The target was a DUF402 domain-containing protein from a Chloroflexota bacterium.

Target sequence: MALRCVWTAIKPFAVGDFRLEQGDVMIECYYLAEWFNIFAIYSPQGTLKGWYCNITEPPTLTEEEIRWRDLALDLLILPDGREILLDEDEFEVLPLSPESRSRALEALARLREWHAERRFPFNEGLNGETIS

Starting minibinder: GETAEQEGNRLTFRFRDEEDEFGTEYEVEVFFEEGEDQVVVFMRYAAQLARRHPRVARRLAQMYLEFLANQ

This is the structural model for those sequences.
Amino acid sequence: MALRCVWTAIKPFAVGDFRLEQGDVMIECYYLAEWFNIFAIYSPQGTLKGWYCNITEPPTLTEEEIRWRDLALDLLILPDGREILLDEDEFEVLPLSPESRSRALEALARLREWHAERRFPFNEGLNGETIS
Amino acid sequence: GETAEQEGNRLTFRFRDEEDEFGTEYEVEVFFEEGEDQVVVFMRYAAQLARRHPRVARRLAQMYLEFLANQ
């Protein structure tokens, strides 16, 4: 299941040719069973700019607190199909259990698989298609 | 204005963040699978959203509670 968030505010961000600019539209997809979320990013005119994927633990609720962990591992996917892994050096030094490290790497592999298979949201906005 | 609408298994929220300098508009769609506890599913998504968007998550939780109260 995916949760979509549409907003017009912008935070500066650039990786190579990819730029997050004011007026860009984000569709944020969240998943209960996956260790990732996927942000599909479009220009104000609705042209796909790319997908920003965050690898993260799902939140855990207890009687006393909500627990979740940022795993500092992100995958940027460009419309031409390039995959750019970000912050892997930061990920390598995180004090993760062997289990959490394994789940993070499995999540990355699943993201690459979903992209290769053109599973939603990787099936949207290609070849100059626009959202409306 | 703000809205909360349910159409089948799809719950849609629309609101504007008037505290934001740009008046950011949000549309949030939650799609529930058959047999899911919708309250539990919504609260788990809100918890995930609260990491990146704590104000949006709080607003959605308030709107959802109001939506439930008006059913």

All structures and binding effects described here were computed, not measured.

## Variant 1

The predicted outcome of R52H was a loss of binding. In the binder's helix, R52 had rested against target F39, and the shorter histidine may have reached that ring less well, although the variant could not be docked reliably. The starting design remained the baseline, the best design so far.

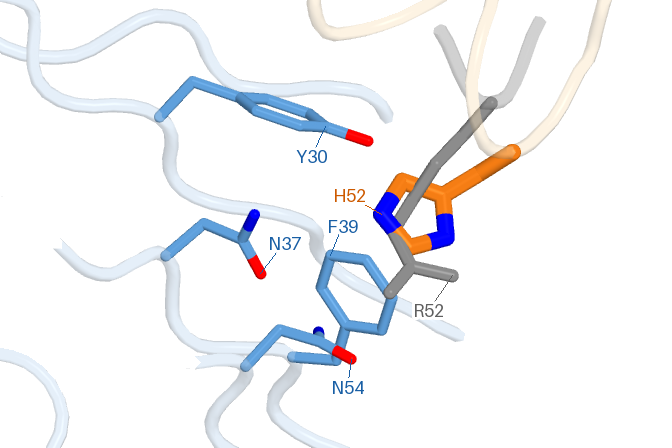
R52H near target Y30, N37, F39 and N54, with the old side chain gray, the new one orange and target residues blue. In every panel, a dashed line is a polar contact in that particular model; the description keeps to bonds found in a majority of the models.

## Variant 2

With V30F+E33L+R44I+Y45L, modelled binding worsened sharply. Binder V30, E33 and R44 had touched target L3, M1 and L32, respectively. Y45 had lain against all of these and target Y30 and Y31, while hydrogen-bonding to the M1 backbone. Leucine lacks its ring and hydroxyl, but no dependable complex emerged to single out that edit.

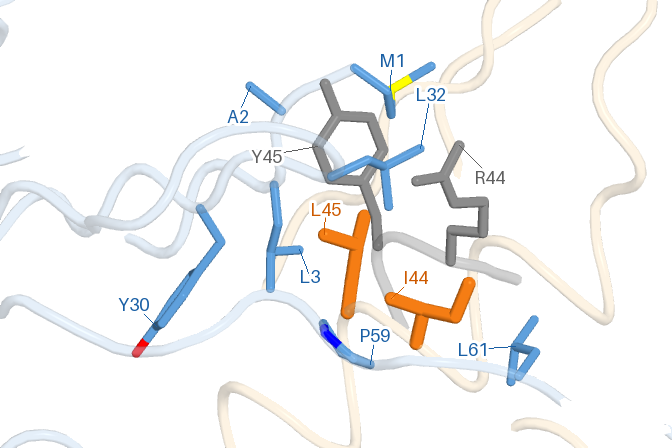
Y45L and R44I beside target M1, L3, Y30 and L32.

## Variant 3

E34D+R51Q+R52F was evaluated, and the prediction was favorable. Where R52 had met only target F39, F52 nestled among Y30, N37, F39 and N54, plausibly because a flat ring suited this partly aromatic patch. Binder Q51 stayed against target W68 but lost the arginine's hydrogen bond to T56. Loop position 34 made no lasting contact either way. The edits entered the baseline together, their separate contributions unknown.

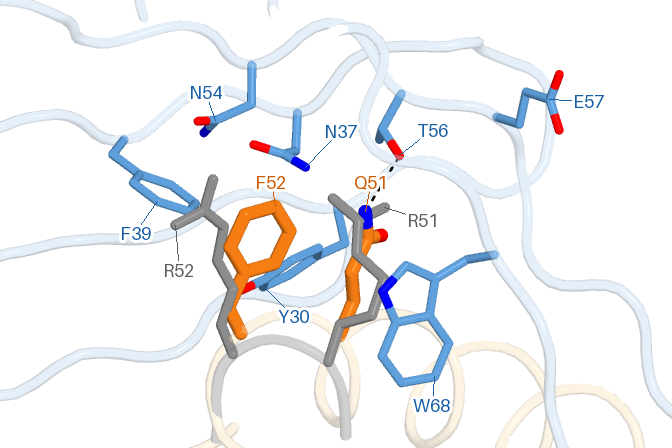
R51Q and R52F among target Y30, F39, N54, T56 and W68.

## Variant 4

For L49F+A50L, predicted binding suffered badly. In the helix, L49 had leaned on target Y30, while A50 had no regular partner on the target. The added bulk may have crowded the interface or the binder's own core, but the placement was too uncertain to tell.

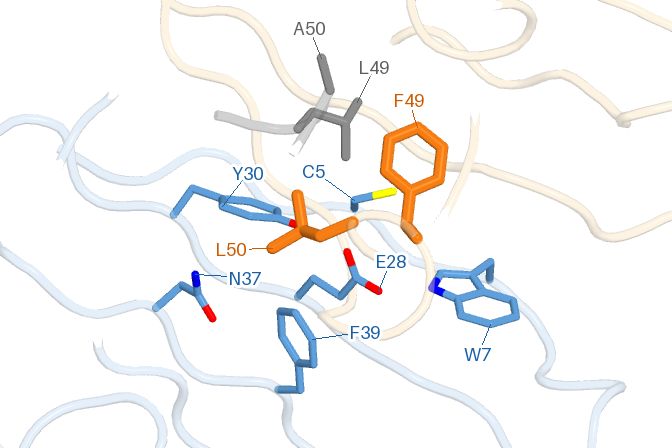
L49F and A50L, overlaid on the earlier pose, near target C5, W7 and Y30.

## Variant 5

E27R+E33K+F52M was expected to make the binder hold the target far less well. The variant, which had no reliable pose, traded the ring lying on target Y30 and F39 for a flexible chain. It also reversed the charges of binder E33, by now without a steady contact, and E27, whose strand backbone had paired with target V6. Any of these could have mattered.

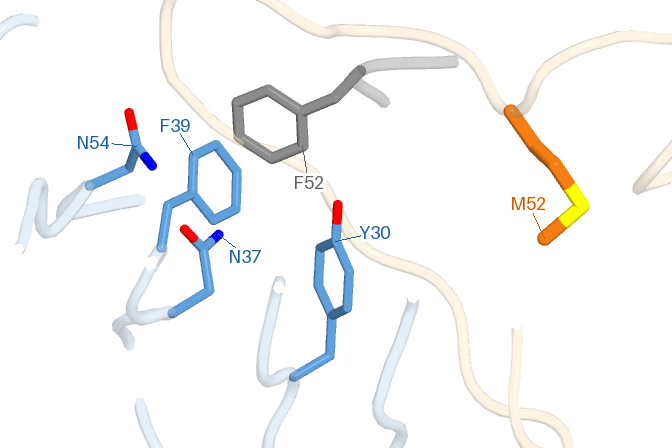
F52M, overlaid on the earlier pose, with target Y30, N37, F39 and N54.

## Variant 6

The computed outcome of E27K+Q51L+H53N was a large loss of binding, with no clear docking arrangement. Besides altering the paired strand and the neighbor of target W68, it removed binder H53. That loop residue had touched target W7 and hydrogen-bonded to E28, a combination the smaller asparagine might not reproduce.

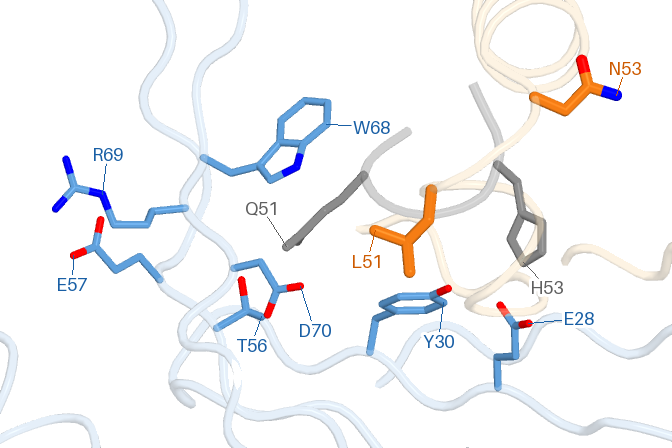
Q51L and H53N, overlaid on the earlier pose, near target E28, Y30 and W68.

## Variant 7

With D20E+Q48R+Q51D, predicted binding fell steeply. Binder Q48 had sat against target Y30 and P59 and hydrogen-bonded to the Y31 backbone, Q51 had touched W68, and loop residue D20 had no steady contact. New charges beside these largely nonpolar groups may have been costly, though there was no trustworthy structure to check.

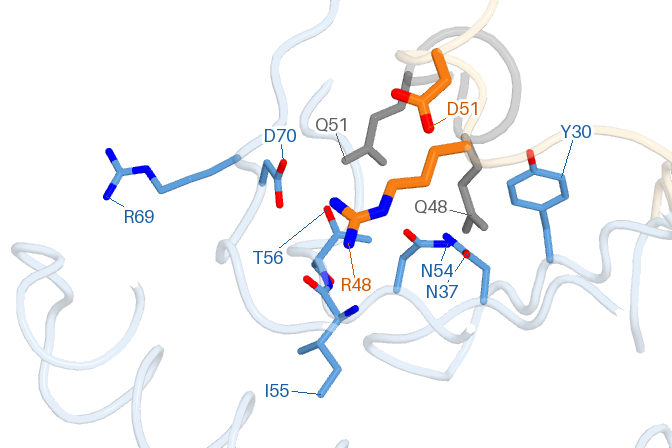
Q48R and Q51D, overlaid on the earlier pose, near target Y30, N54 and T56.

## Variant 8

E33Y was assessed alone, and the prediction was strongly unfavorable. This loop glutamate had no stable target contact in the baseline, yet tyrosine left the binder without a well-defined placement. The contacts did not explain the result.

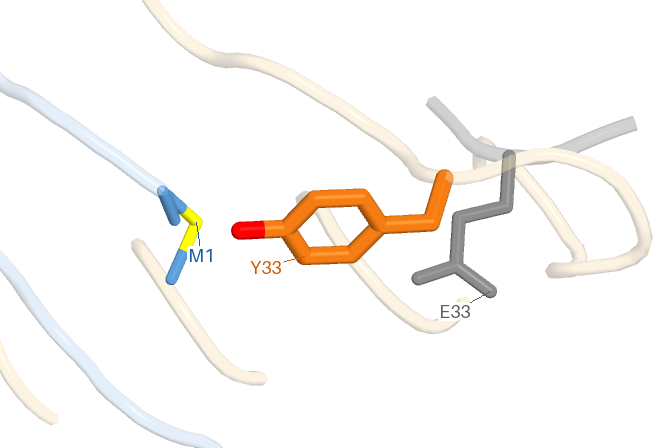
E33Y near target M1.

## Variant 9

For Q51M, modelled binding suffered greatly, and the docking became uncertain. Q51 had lain against target W68, as the original arginine had. Methionine often suits aromatic neighbors, so the loss suggested that this helix position needed a polar tip as well as length.

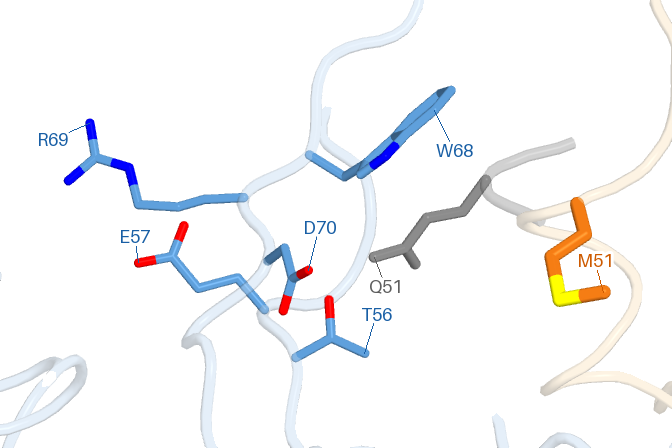
Q51M, overlaid on the earlier pose, near target T56, E57 and W68.

## Variant 10

E33K+Y45E was predicted to make the design bind much worse, and it yielded no credible complex. Binder Y45 had covered target A2, L3, Y30 and L32, a hydrophobic surface probably ill suited to a carboxylate. The charge reversal at the sensitive position 33 may also have contributed.

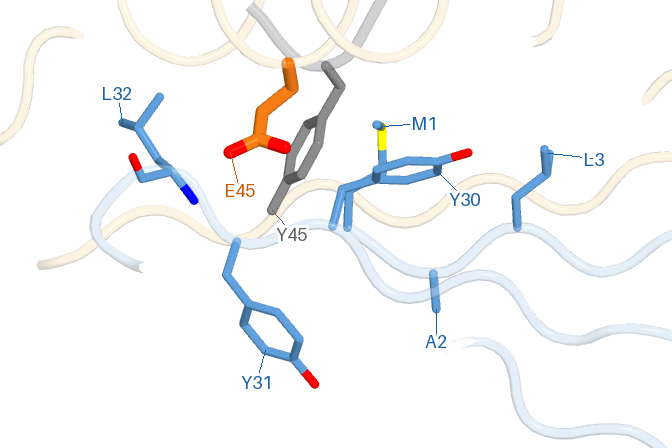
Y45E among target M1, A2, L3, Y30, Y31 and L32.

## Variant 11

The expected outcome of E27L+Y45S was a severe loss of binding. Serine kept a hydroxyl but removed the ring that had covered target L3, Y30 and L32, probably leaving a gap. E27L also changed the binder residue paired with target V6, and with the pose unresolved, the effects could not be separated.

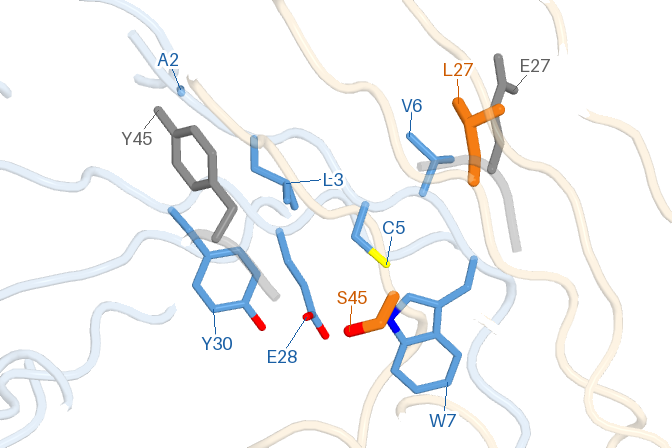
Y45S and E27L, overlaid on the earlier pose, near target L3, V6 and Y30.

## Variant 12

With G23A, predicted binding improved. Neither residue at this loop position touched the target consistently, although binder Y45 gained a contact with target Y31. Alanine restricts the backbone more than glycine and may have steadied the loop leading into the pairing strand. The edit joined the baseline.

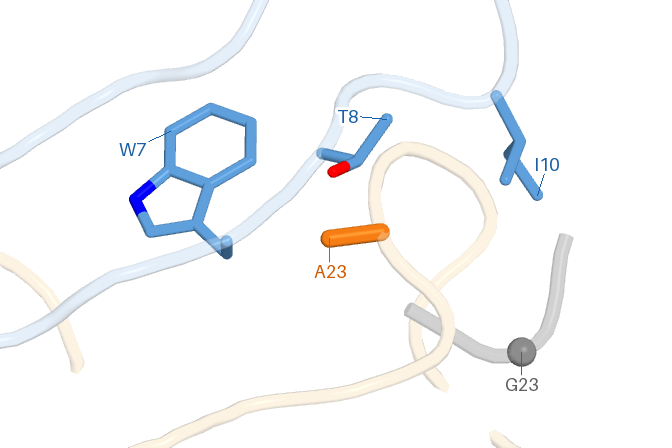
G23A near target W7, T8 and I10, with the old binder overlaid on the new pose.

## Variant 13

F31L+A46L+A47P+Q48L was evaluated, and the computed effect was favorable. Binder L48 lay against target L32 and P59, a plausible hydrophobic match, giving up glutamine's contact with Y30 and hydrogen bond to Y31. P47 kept target P59 but lost I66, and position 46 stayed out of steady contact. Binder L31 lost its predecessor's backbone bond to target A2 and contact with R4.

With so many contacts lost, the gain was not easily explained, but all four edits passed into the baseline. Its modelled strand pairing had also slipped, placing binder E27 opposite target R4 and E29 opposite A2.

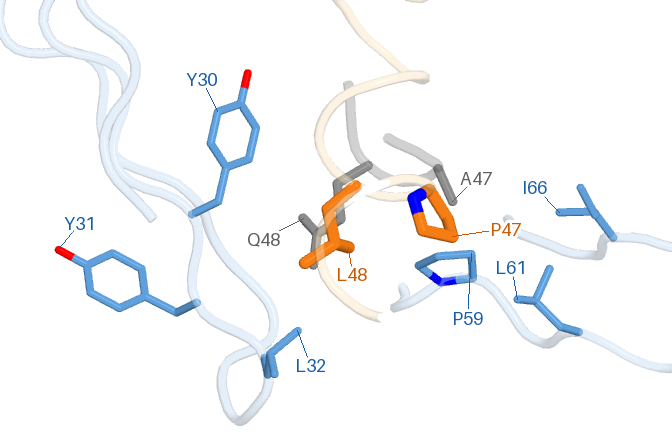
Q48L and A47P beside target Y30, L32, P59 and I66.

## Variant 14

For Y26E+E27R+E29F+H53R, predicted binding suffered heavily, and no firm pose remained. Binder Y26 had covered target L3 and C5, E27 and E29 had paired with the target strand, and H53 had hydrogen-bonded to target E28. Replacing a ring with a charge on a nonpolar surface was one plausible cause among several.

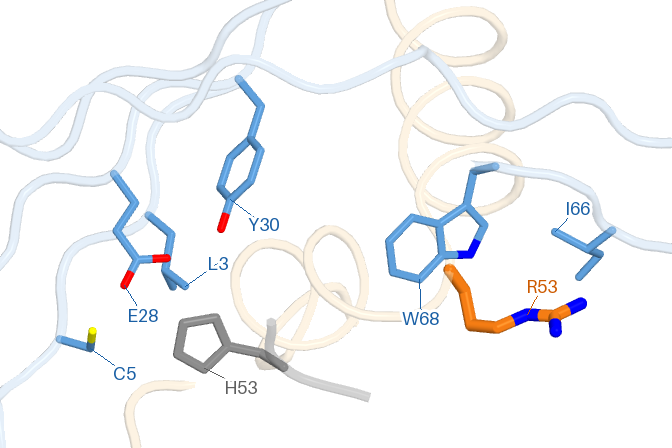
H53R, overlaid on the earlier pose, near target L3, C5 and E28.

## Variant 15

F22L was computed to make the design bind far more weakly. Loop residue F22 had rested on target T8, whereas leucine only grazed target Q22. The binder shifted, and its L48 lost target P59. The broad ring apparently helped hold the whole binder in position.

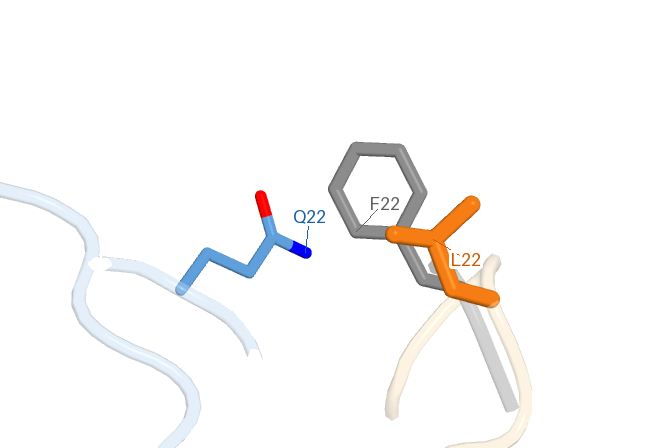
F22L near target Q22, with the old binder overlaid on the new pose.

## Variant 16

The predicted outcome of E25S+Y45E was a large loss of binding, without a reliable docked structure. Binder E25 had merely brushed target R4 and C5, while Y45 had lain against M1, Y30 and L32. Losing the tyrosine again seemed the likelier cause, though it was never edited alone.

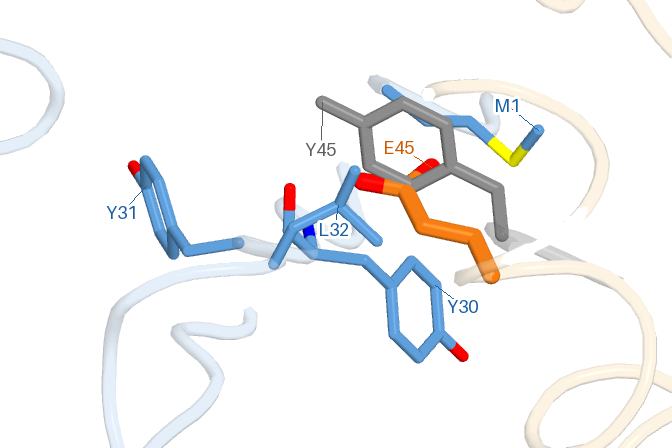
Y45E, overlaid on the earlier pose, with target M1, Y30, Y31 and L32.

## Variant 17

With V41T+R44E, modelled binding improved, and both edits entered the baseline. Locally little changed: helix position 41 still skimmed target L32, and position 44 still rested on it. Farther away, binder F22 gained contacts with target W7 and F13 and a backbone hydrogen bond to I10. The strand pairing also returned to its original register. The effect seemed indirect, and the local contacts did not account for it.

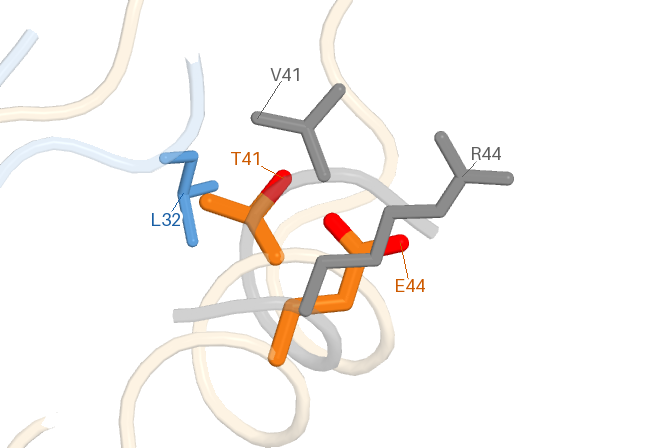
R44E and V41T beside target L32.

## Variant 18

E27K+E29L was assessed, and the prediction was strongly unfavorable. Both binder positions kept their backbone bonds, to target V6 and R4 respectively. However, binder F22 left target W7, I10 and F13 for Q22, while Y45 gained target M1. Removing acidic side chains near target R4 may have disturbed the fit. Intact strand pairing was evidently not enough.

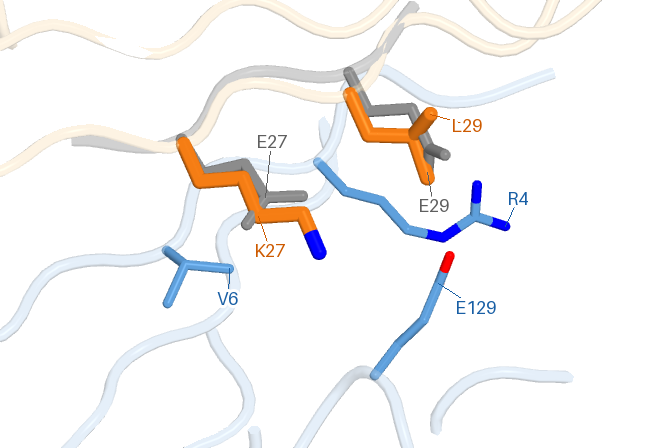
E27K and E29L near target R4, V6 and E129.

## What the target wants from a binder

The best design was variant 17, carrying G23A+F31L+E34D+V41T+R44E+A46L+A47P+Q48L+R51Q+R52F. It was predicted to bind far better than the start, with a confidently modelled interface.

Final sequence: GETAEQEGNRLTFRFRDEEDEFATEYEVEVLFEDGEDQVVTFMEYLPLLAQFHPRVARRLAQMYLEFLANQ

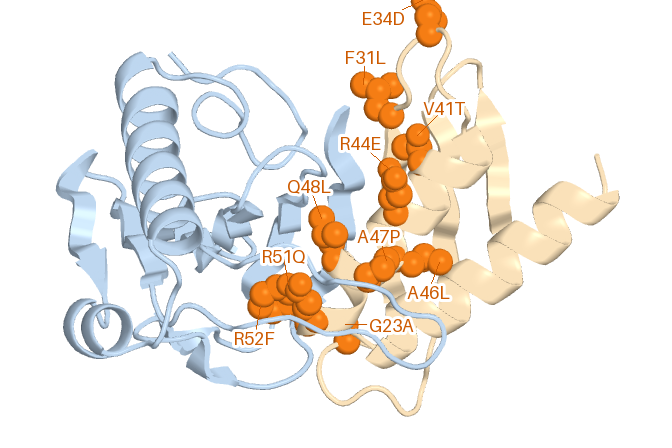
The final complex, with the target pale blue, the binder pale orange and side chains differing from the start as orange spheres.

The predictions favored a strand paired with the target's N-terminal strand, binder E27, E29 and L31 bonding through their backbones to target V6, R4 and A2. Between them, hydrophobic Y26, V28 and V30 covered target L3, C5 and W7. The preceding loop did best with alanine at 23 and an aromatic ring at 22, against target W7 and F13.

On the helix, the predictions favored Y45 over target A2, L3 and L32, nonpolar P47, L48 and L49 across the surface around target Y30 and P59, and F52 against target Y30 and F39. Polar, uncharged Q51 suited target W68, and H53 supplied a hydrogen bond to target E28. Many of these preferences rested on combined edits or on contacts alone.

The clearest edits to avoid, each predicted to weaken binding by itself, were F22L, E33Y, Q51M and R52H. Less directly, the predictions argued against replacing binder Y45, removing the acidic side chains at 27 and 29, or adding bulk at 49 and 50.